How do you grip a helical surface where oil and charge sit side by side? At this site on an integron gene cassette protein from Alphaproteobacteria, leucines, a valine and a methionine lie among glutamates and arginines. A binder has to cover the greasy side chains while leaving the charged ones either a partner or access to water.

The target, which may be one domain of the full protein: MNRSQSNAVFSANVVAIPAASARLMVFEPCHGWREAVMNRLEELVRLEFGWDGYRGVPVTLENATFALRMLEAVCGPNAEAPQIVPGASGDLQIEWHSLKGDIELHVRGPNSVHAWRHLVGKVEDGDNLELTNDFSAVAAWVKEQTEPNLAPATAAA

The starting design, an 89-residue minibinder: MSVKERLRELLEEVLEEYGGDDPEEVAEEAFEAVRERLEEYEDDDEYSISNYEIVKLHAEKKGRYFYFMGLYRNKKTGEKIPVFVRLRR

Folding the sequences together gives this model.
């Protein structure tokens, strides 16, 4: 009987949507960048000590979780997924490189971010910001530099 | 259903039970609850997430959204499985 019912009972517990988590199922990634970012961050927290050929530690759970939270604030639905590169101390860098220029965010820790960007045709020193909890400037950079040229689609957000 | 999806769902179930506003306290309570739930699974050979233990759980909050990352490890192989959970309150 347990074998004949195991799919029904276990499927009801596993497959059935828990009442509270039904809200979570609605929020599954509807953005291509989110799935790519989550997969990459998961890779980076799985790194082994010495991954850089020296004393590199994996990206910390704190930095990975914060990075996703920050990217939810700076990436619109049409944003290009960034490249994410581990640092040796559990930190990470998030990068966009496009025909319009570059954006680089260095996450030293939650709410401790150095942001830099350069626009093609502008002074090479670029713009630098030290950010804690307001990433609206970076959201504007990401929209300007990485979003497709279909401006009316962004109004439908 | 993959082992990763089952581990994520276990974390989601536990997190639904803890409705505090402080992400650090919620993470601490949920960590212990997941650990206890996994110990209960030791006798379940057919759906063996019992081979895993939770080693860390971190939370962030922005507005009504909580962002969690849990790290599980296979007790026999050392394989690590990270999972994300995003909740709206």
């Amino acid at each position: 009987m347990n074998r004949s019912q195991s799919n029904a009972v276990f499927s009801a517990n596993v497959v059935a949507i828990p009442a509270a988590s039904a809200r979570l199922m609605v929020f599954e990634p509807c953005h291509g960048w989110r799935e790519a970012v989550m997969n990459r961050l998961e890779e980076l927290v799985r790194l082994e000590f010495g991954w850089d050929g020296y004393r590199g530690v994996p990206v910390t759970l704190e930095n990975a979780t914060f990075a996703l939270r920050m990217l939810e604030a700076v990436c619109g639905p049409n944003a290009e997924a960034p490249q994410i590169v581990p640092g040796a101390s559990g930190d990470l860098q998030i990068e966009w490189h496009s025909l319009k220029g570059d954006i680089e965010l260095h996450v030293r820790g939650p709410n401790s971010v150095h942001a830099w960007r350069h626009l093609v045709g502008k002074v090479e020193d670029g713009d630098n910001l030290e950010l804690t909890n307001d990433f609206s400037a970076v959201a504007a950079w990401v929209k300007e530099q990485t979003e497709p040229n279909l401006a009316p689609a962004t109004a439908a957000a | 259903m993959s082992v990763k999806e089952r581990l994520r769902e276990l974390l989601e179930e536990v997190l639904e039970e803890y409705g505090g506003d402080d992400p650090e306290e919620v993470a601490e309570e949920a960590f212990e609850a997941v650990r206890e739930r996994l110990e209960e699974y030791e006798d379940d050979d057919e759906y063996s997430i019992s081979n895993y233990e939770i080693v860390k759980l971190h939370a962030e909050k922005k507005g009504r959204y909580f962002y969690f990352m849990g790290l599980y490890r296979n007790k026999k192989t050392g394989e690590k499985i990270p999972v994300f959970v995003r909740l709206r309150r």

All structures here are predictions, and every verdict on binding comes from scoring them rather than from measurement.

The binder lays three strands across the target's helices, and its first helix reaches in with a salt bridge from K4 to the target's E42. Each mutant is built on the baseline, the best design so far, and compared with it. Replacements always refer to binder residues.

## Mutant 1: a charge on strand 3

F84→R is predicted to impair binding severely. In the starting design, F84 rests against the target's M38, L41, E42 and L68, a mostly nonpolar patch. With arginine there, no reliable complex emerges. Arginine could in principle pair with E42, but the likely cost of pushing a charge among a methionine and two leucines is high.

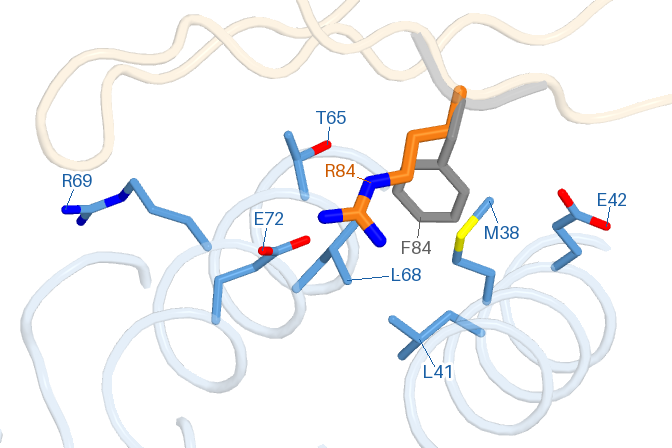
F84→R on the baseline pose near the target's M38, L41, E42 and L68, with the old side chain gray, the new one orange and target residues blue. Throughout, dashed lines are the polar contacts of just the one model drawn; a bond that most other predictions lack is treated as absent in the text.

## Mutant 2: two tyrosines

Y47→V with Y67→E is far inferior by the score. Y47 sits in a loop with no lasting target contact, while Y67, on strand 2, lies against the target's R69 and E72. The mutant has no dependable docking position. Glutamate gives up a broad ring and brings negative charge near E72, a plausible explanation, though the loop replacement may contribute.

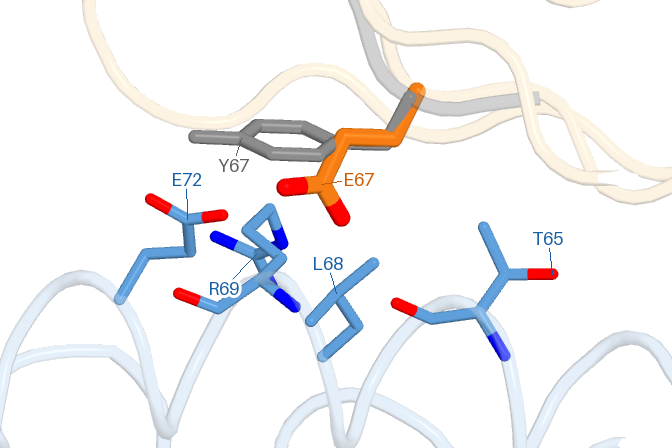
Y67→E laid onto the baseline pose, beside the target's L68, R69 and E72.

## Mutant 3: a loop position

Y18→Q is predicted to improve binding. Neither side chain keeps a contact with the target. Elsewhere, the binder's M69 picks up the target's T65, and its K80 stops packing against the target's R46. These changes do not clearly explain the gain. Q18 joins the baseline.

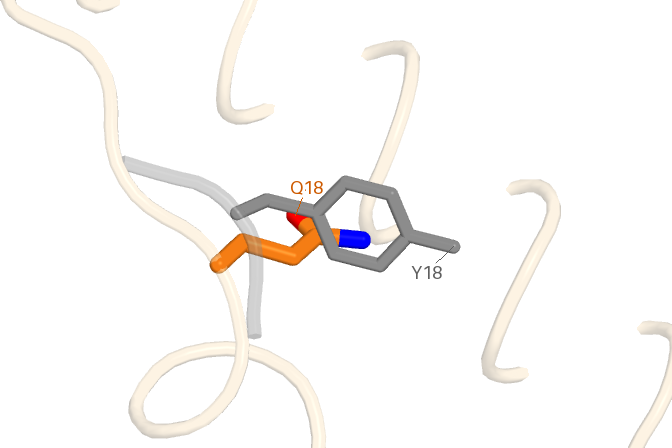
Y18→Q, with no target residue close enough to draw.

## Mutant 4: methionine on strand 3

By the score, F84→M is much inferior to the new baseline, and its placement on the target is uncertain. Methionine is nonpolar, but slimmer and more flexible than phenylalanine. In this version of the binder, it may not substitute for the ring's packing against the target's M38, L41 and L68.

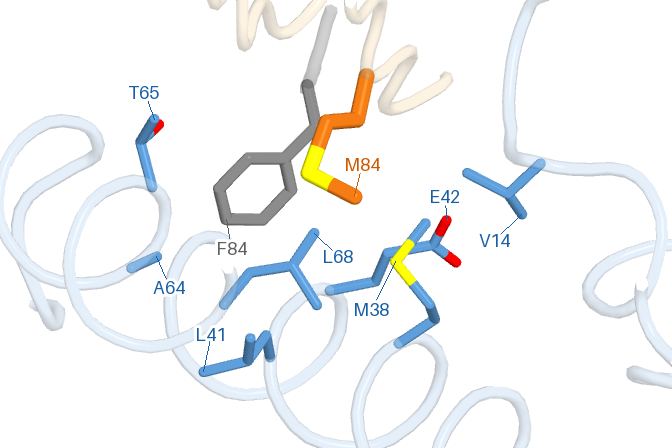
F84→M among the target's M38, L41, E42 and L68.

## Mutant 5: a lysine on strand 1

K56→L sharply impairs predicted binding. The lysine does two jobs: it packs against the target's L61 and forms a salt bridge with E62. Leucine might suit L61, but it cannot pair with a glutamate, which may be why the complex no longer takes a clear shape.

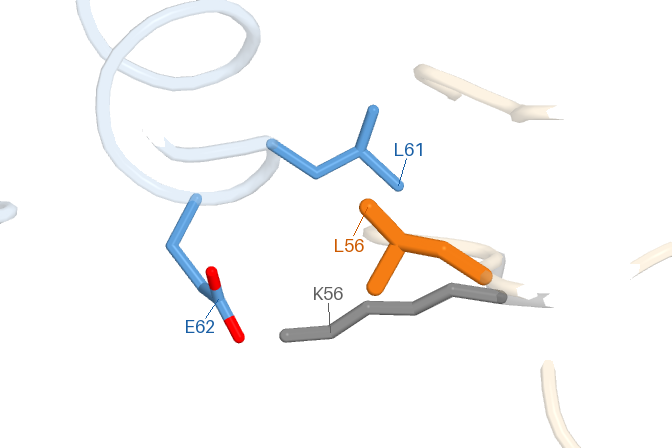
K56→L on the baseline pose, next to the target's L61 and E62.

## Mutant 6: both ends of strand 3

Combining K80→Y and R86→Y gives a design far inferior by the score. K80 has a backbone hydrogen bond with the target's R46. R86 forms a salt bridge with the target's E72, despite lying near the like-charged R34. The tyrosines remove two positive charges, including the partner for E72, and no trustworthy pose remains. Either could be responsible.

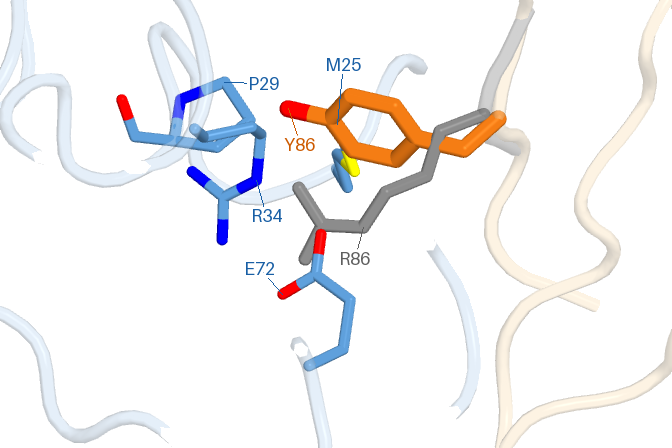
R86→Y on the baseline pose, near the target's R34 and E72.

## Mutant 7: helix 1 and strand 2

E12→K together with M69→H is expected to impair binding greatly. E12, in helix 1, has no regular partner on the target. M69 is central, touching the target's E42, V45, L61, A64 and T65. A polar, rigid histidine looks ill suited to that largely nonpolar surface and may explain the ill-defined complex, although the charge reversal at 12 is not tested separately.

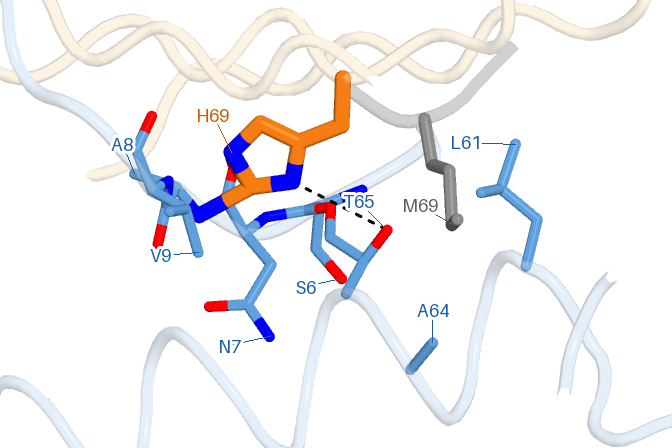
M69→H with the target's L61, A64 and T65.

## Mutant 8: a proline and an arginine

The pair P82→A and R88→H is superior by the score. On strand 3, proline touches the target's E42, V45 and R46, whereas alanine touches only E42. Position 88 makes no persistent contact before or after.

The binder also shifts. Its H58 gains packing on the target's L61, Y67 a hydrogen bond to E72, and K80 packing on R46, while its E60 leaves F66 and its M69 leaves T65. Removing a proline may let the strand settle differently, but neither replacement can be credited alone. Both enter the baseline.

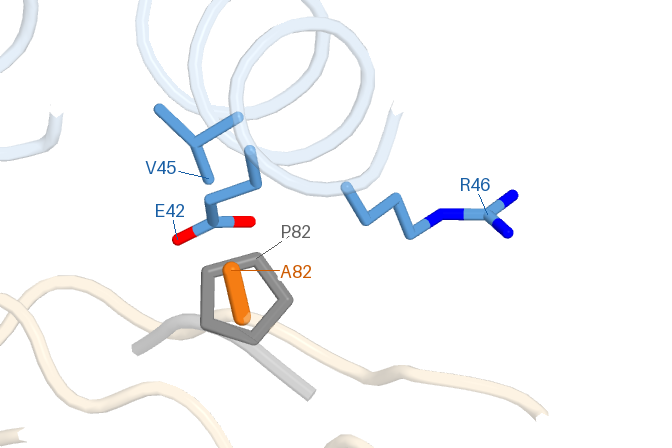
P82→A beside the target's E42, V45 and R46.

## Mutant 9: phenylalanine and asparagine

Predicted binding is badly impaired by E12→F plus K80→N, which leave the docking unresolved. The binder's E12 has no steady contact to lose, but K80 lies along the target's R46. Asparagine may be too short to do the same, and phenylalanine could separately disturb helix 1.

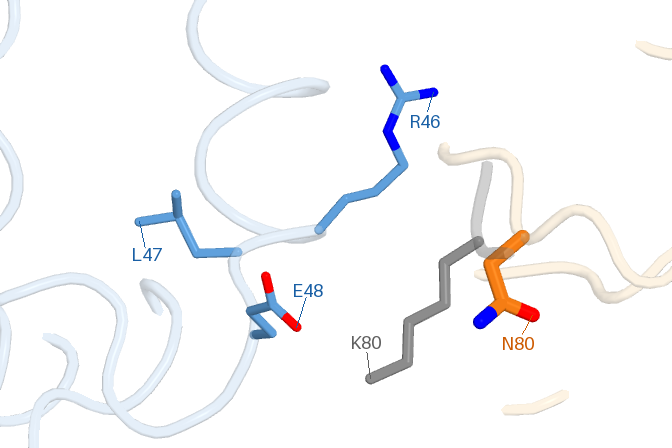
K80→N near the target's R46, L47 and E48.

## Mutant 10: strands 1 and 3

E60→T with F84→M is predicted to improve binding. On strand 1, glutamate packs on the target's T65 and forms a salt bridge with R69. The shorter threonine packs on both and hydrogen-bonds to R69. M84 loses phenylalanine's contact with the target's A64 but keeps M38, L41, E42, T65 and L68, along with a backbone hydrogen bond to E42.

The pose moves again. The binder's K61 gains a backbone hydrogen bond with the target's R69, and its K62 no longer holds a like charge near that arginine. Its Y67 gains L68 but loses the hydrogen bond to E72, and its M69 trades A64 for L41.

F84→M fares very poorly in mutant 4, so context evidently matters: T60, the earlier A82 and H88, or some combination may accommodate it. T60 and M84 are both carried forward.

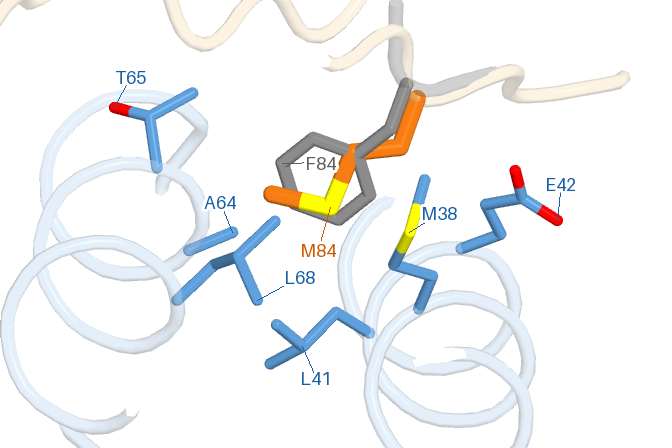
F84→M surrounded by the target's M38, L41, E42, A64, T65 and L68.

## Mutant 11: alanine and isoleucine

The score rates L71→A with R86→I as far inferior. L71, on strand 2, now packs against the target's R46, while R86 packs on R34 and E72 and keeps its salt bridge to the latter. Alanine offers less surface and isoleucine offers no charge. Either loss could account for the lack of a credible complex.

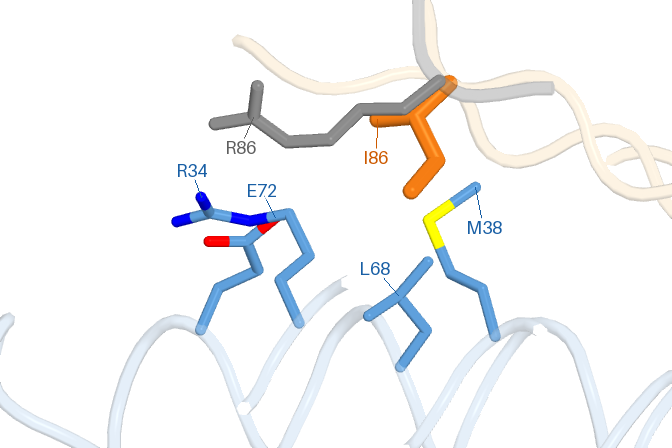
R86→I on the baseline pose, near the target's R34, M38 and E72.

## Mutant 12: a ring on strand 2

M69→Y is predicted to impair binding heavily, and the binder finds no settled position. Methionine fits against the target's L41, E42, V45 and L61. Tyrosine is bulkier, stiffer and polar at its tip. Read alongside the histidine in mutant 7, this single replacement suggests that the spot prefers a flexible nonpolar chain to a polar ring.

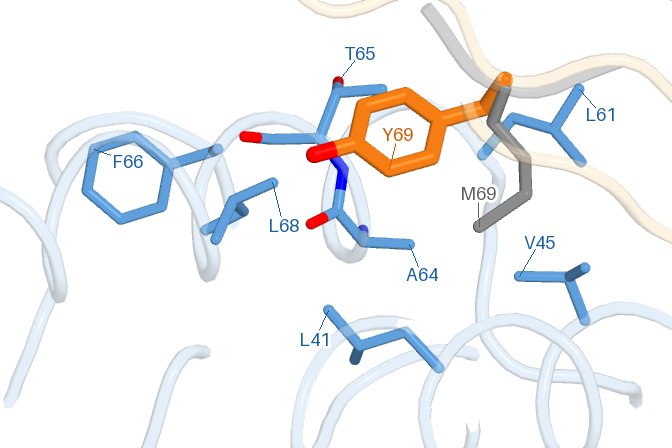
M69→Y laid onto the baseline pose among the target's L41, V45, L61 and A64.

## Mutant 13: two tryptophans

L71→W and R86→W together are greatly inferior by the score. Large rings replace the leucine against the target's R46 and the arginine paired with E72, and the binding geometry becomes uncertain. Crowding is possible. All three mutants at position 86 also remove its salt bridge, though each carries a second replacement.

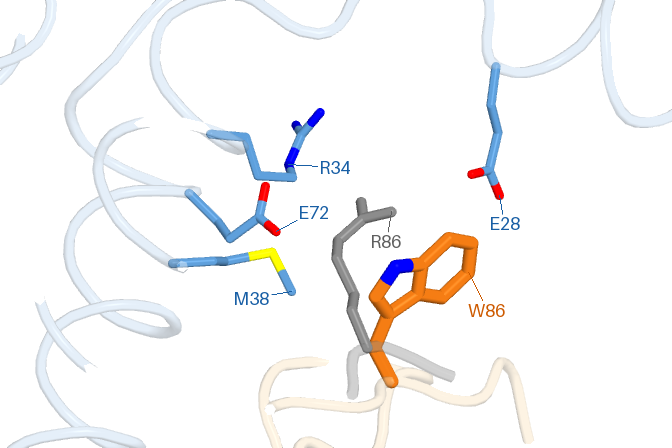
R86→W on the baseline pose, near the target's R34, M38 and E72.

## Mutant 14: lysine to arginine

K80→R leaves predicted binding essentially unchanged. Lysine packs on the target's R46, hydrogen-bonds to the backbone of L47 and forms a salt bridge with E48. Arginine keeps the first two contacts, adds a hydrogen bond to the R46 backbone, and packs on E48 without the salt bridge. Either long, positive side chain seems to suit this loop. The baseline keeps lysine.

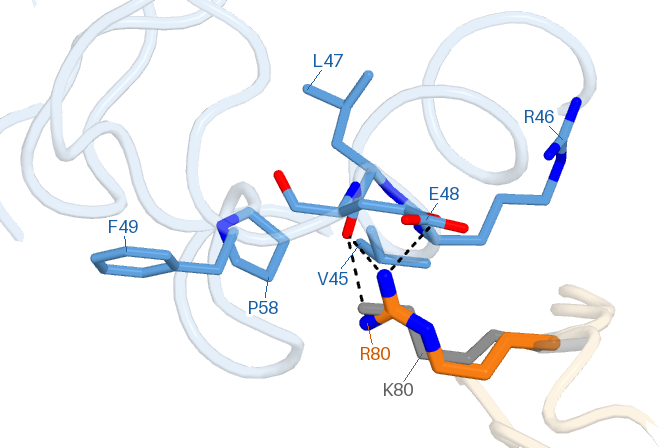
K80→R beside the target's R46, L47 and E48.

## Mutant 15: aspartate and tryptophan

With Y67→D and K80→W, the design is much inferior by the score and lacks a convincing pose. Aspartate cannot span the target's L68, R69 and E72 as tyrosine does, and tryptophan cannot reproduce lysine's salt bridge with E48. Both are plausible causes, and this pair does not separate them.

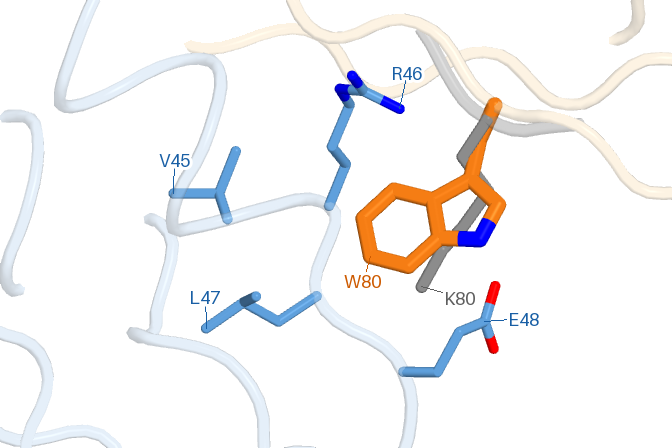
K80→W on the baseline pose, next to the target's R46, L47 and E48.

## Mutant 16: the edge of the interface

V83→K is predicted to impair binding substantially. Valine and lysine alike only graze the target's E42 from strand 3, yet the binder shifts. Its K4 and R8 lose their salt bridges to E42, and its K61 loses the backbone hydrogen bond with R69. New contacts from the binder's R37 to E42 and from R86 to M38 apparently do not compensate. The valine may matter mainly for the binder's own structure.

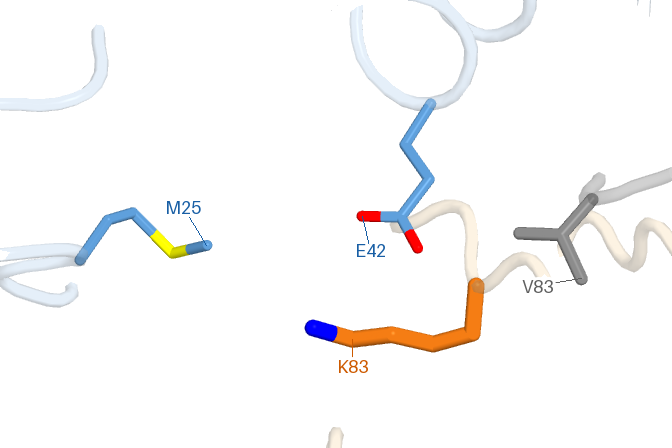
V83→K with the old binder laid onto the new pose, near the target's M25 and E42.

## Mutant 17: two neighbors of a glutamate

K4→R plus A82→S proves far inferior by the score, with no well-defined complex. Both positions meet the target's E42, lysine through a salt bridge and alanine through packing. Arginine keeps the charge and serine adds only a hydroxyl, so the contacts offer no clear reason for so large a drop.

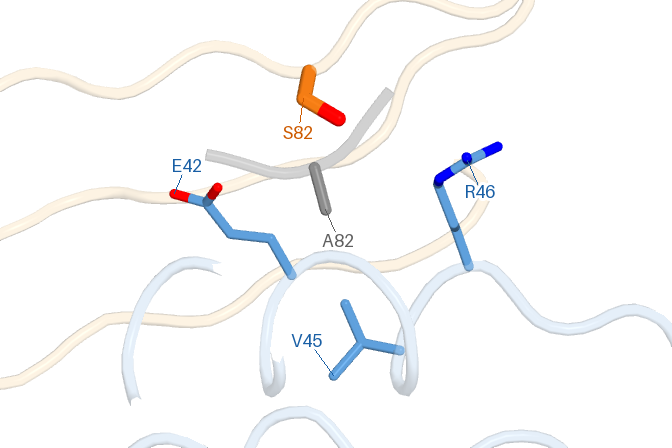
A82→S on the baseline pose, near the target's E42, V45 and R46.

## Mutant 18: two branched side chains

K56→L combined with M84→I strongly impairs predicted binding, and the pose is again unreliable. K56 now only packs on the target's L61, so a lost salt bridge cannot be the explanation here. Isoleucine branches near the backbone and may fit against the target's M38, L41 and L68 less well than methionine. But K56→L already fares badly alone in mutant 5, so isoleucine's share is unknown.

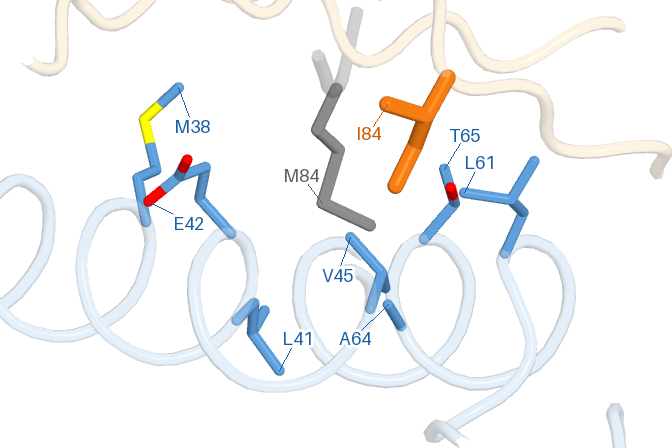
M84→I among the target's M38, L41, E42 and T65.

## What the target asks of a binder

The best design is mutant 10, which carries Y18→Q, E60→T, P82→A, F84→M and R88→H. It is far superior to the start by the score, and its interface is predicted with confidence.

Its sequence: MSVKERLRELLEEVLEEQGGDDPEEVAEEAFEAVRERLEEYEDDDEYSISNYEIVKLHATKKGRYFYFMGLYRNKKTGEKIAVMVRLHR

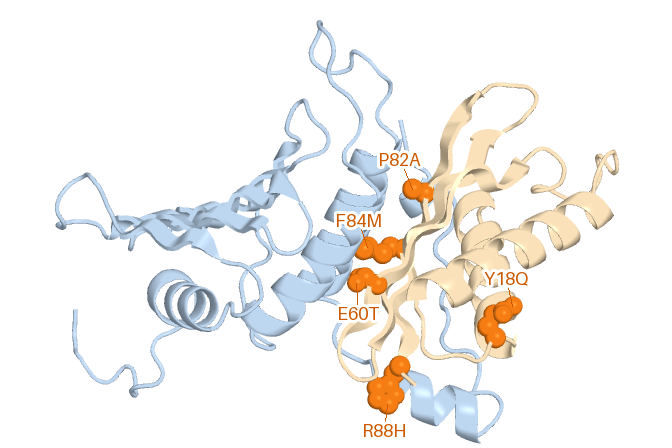
The final complex, with the target pale blue, the binder pale orange and side chains that differ from the start as orange spheres.

The predictions favor a nonpolar center, with binder positions 69 and 84 covering the target's M38, L41, V45, L61 and L68. Methionine suits 69. Position 84 takes phenylalanine or, with the right surroundings, methionine. Nearby, the best design has a small alanine at 82 and a threonine at 60 that hydrogen-bonds to the target's R69, though neither is tested alone.

Around that center, the predictions favor long, positive side chains on the binder: K4 and R8 for the target's E42, R86 for E72, lysine or arginine at 80 for the L47–E48 loop, and lysine over leucine at 56. The binder's Y67 packs across L68, R69 and E72, and its L71 against R46. Much of the evidence for these outer positions comes from paired replacements or from contacts alone.

The modelled results argue against a charge at 84, a polar ring at 69 and a lysine at 83. More tentatively, they discourage acids at 67 and uncharged replacements at 80 and 86.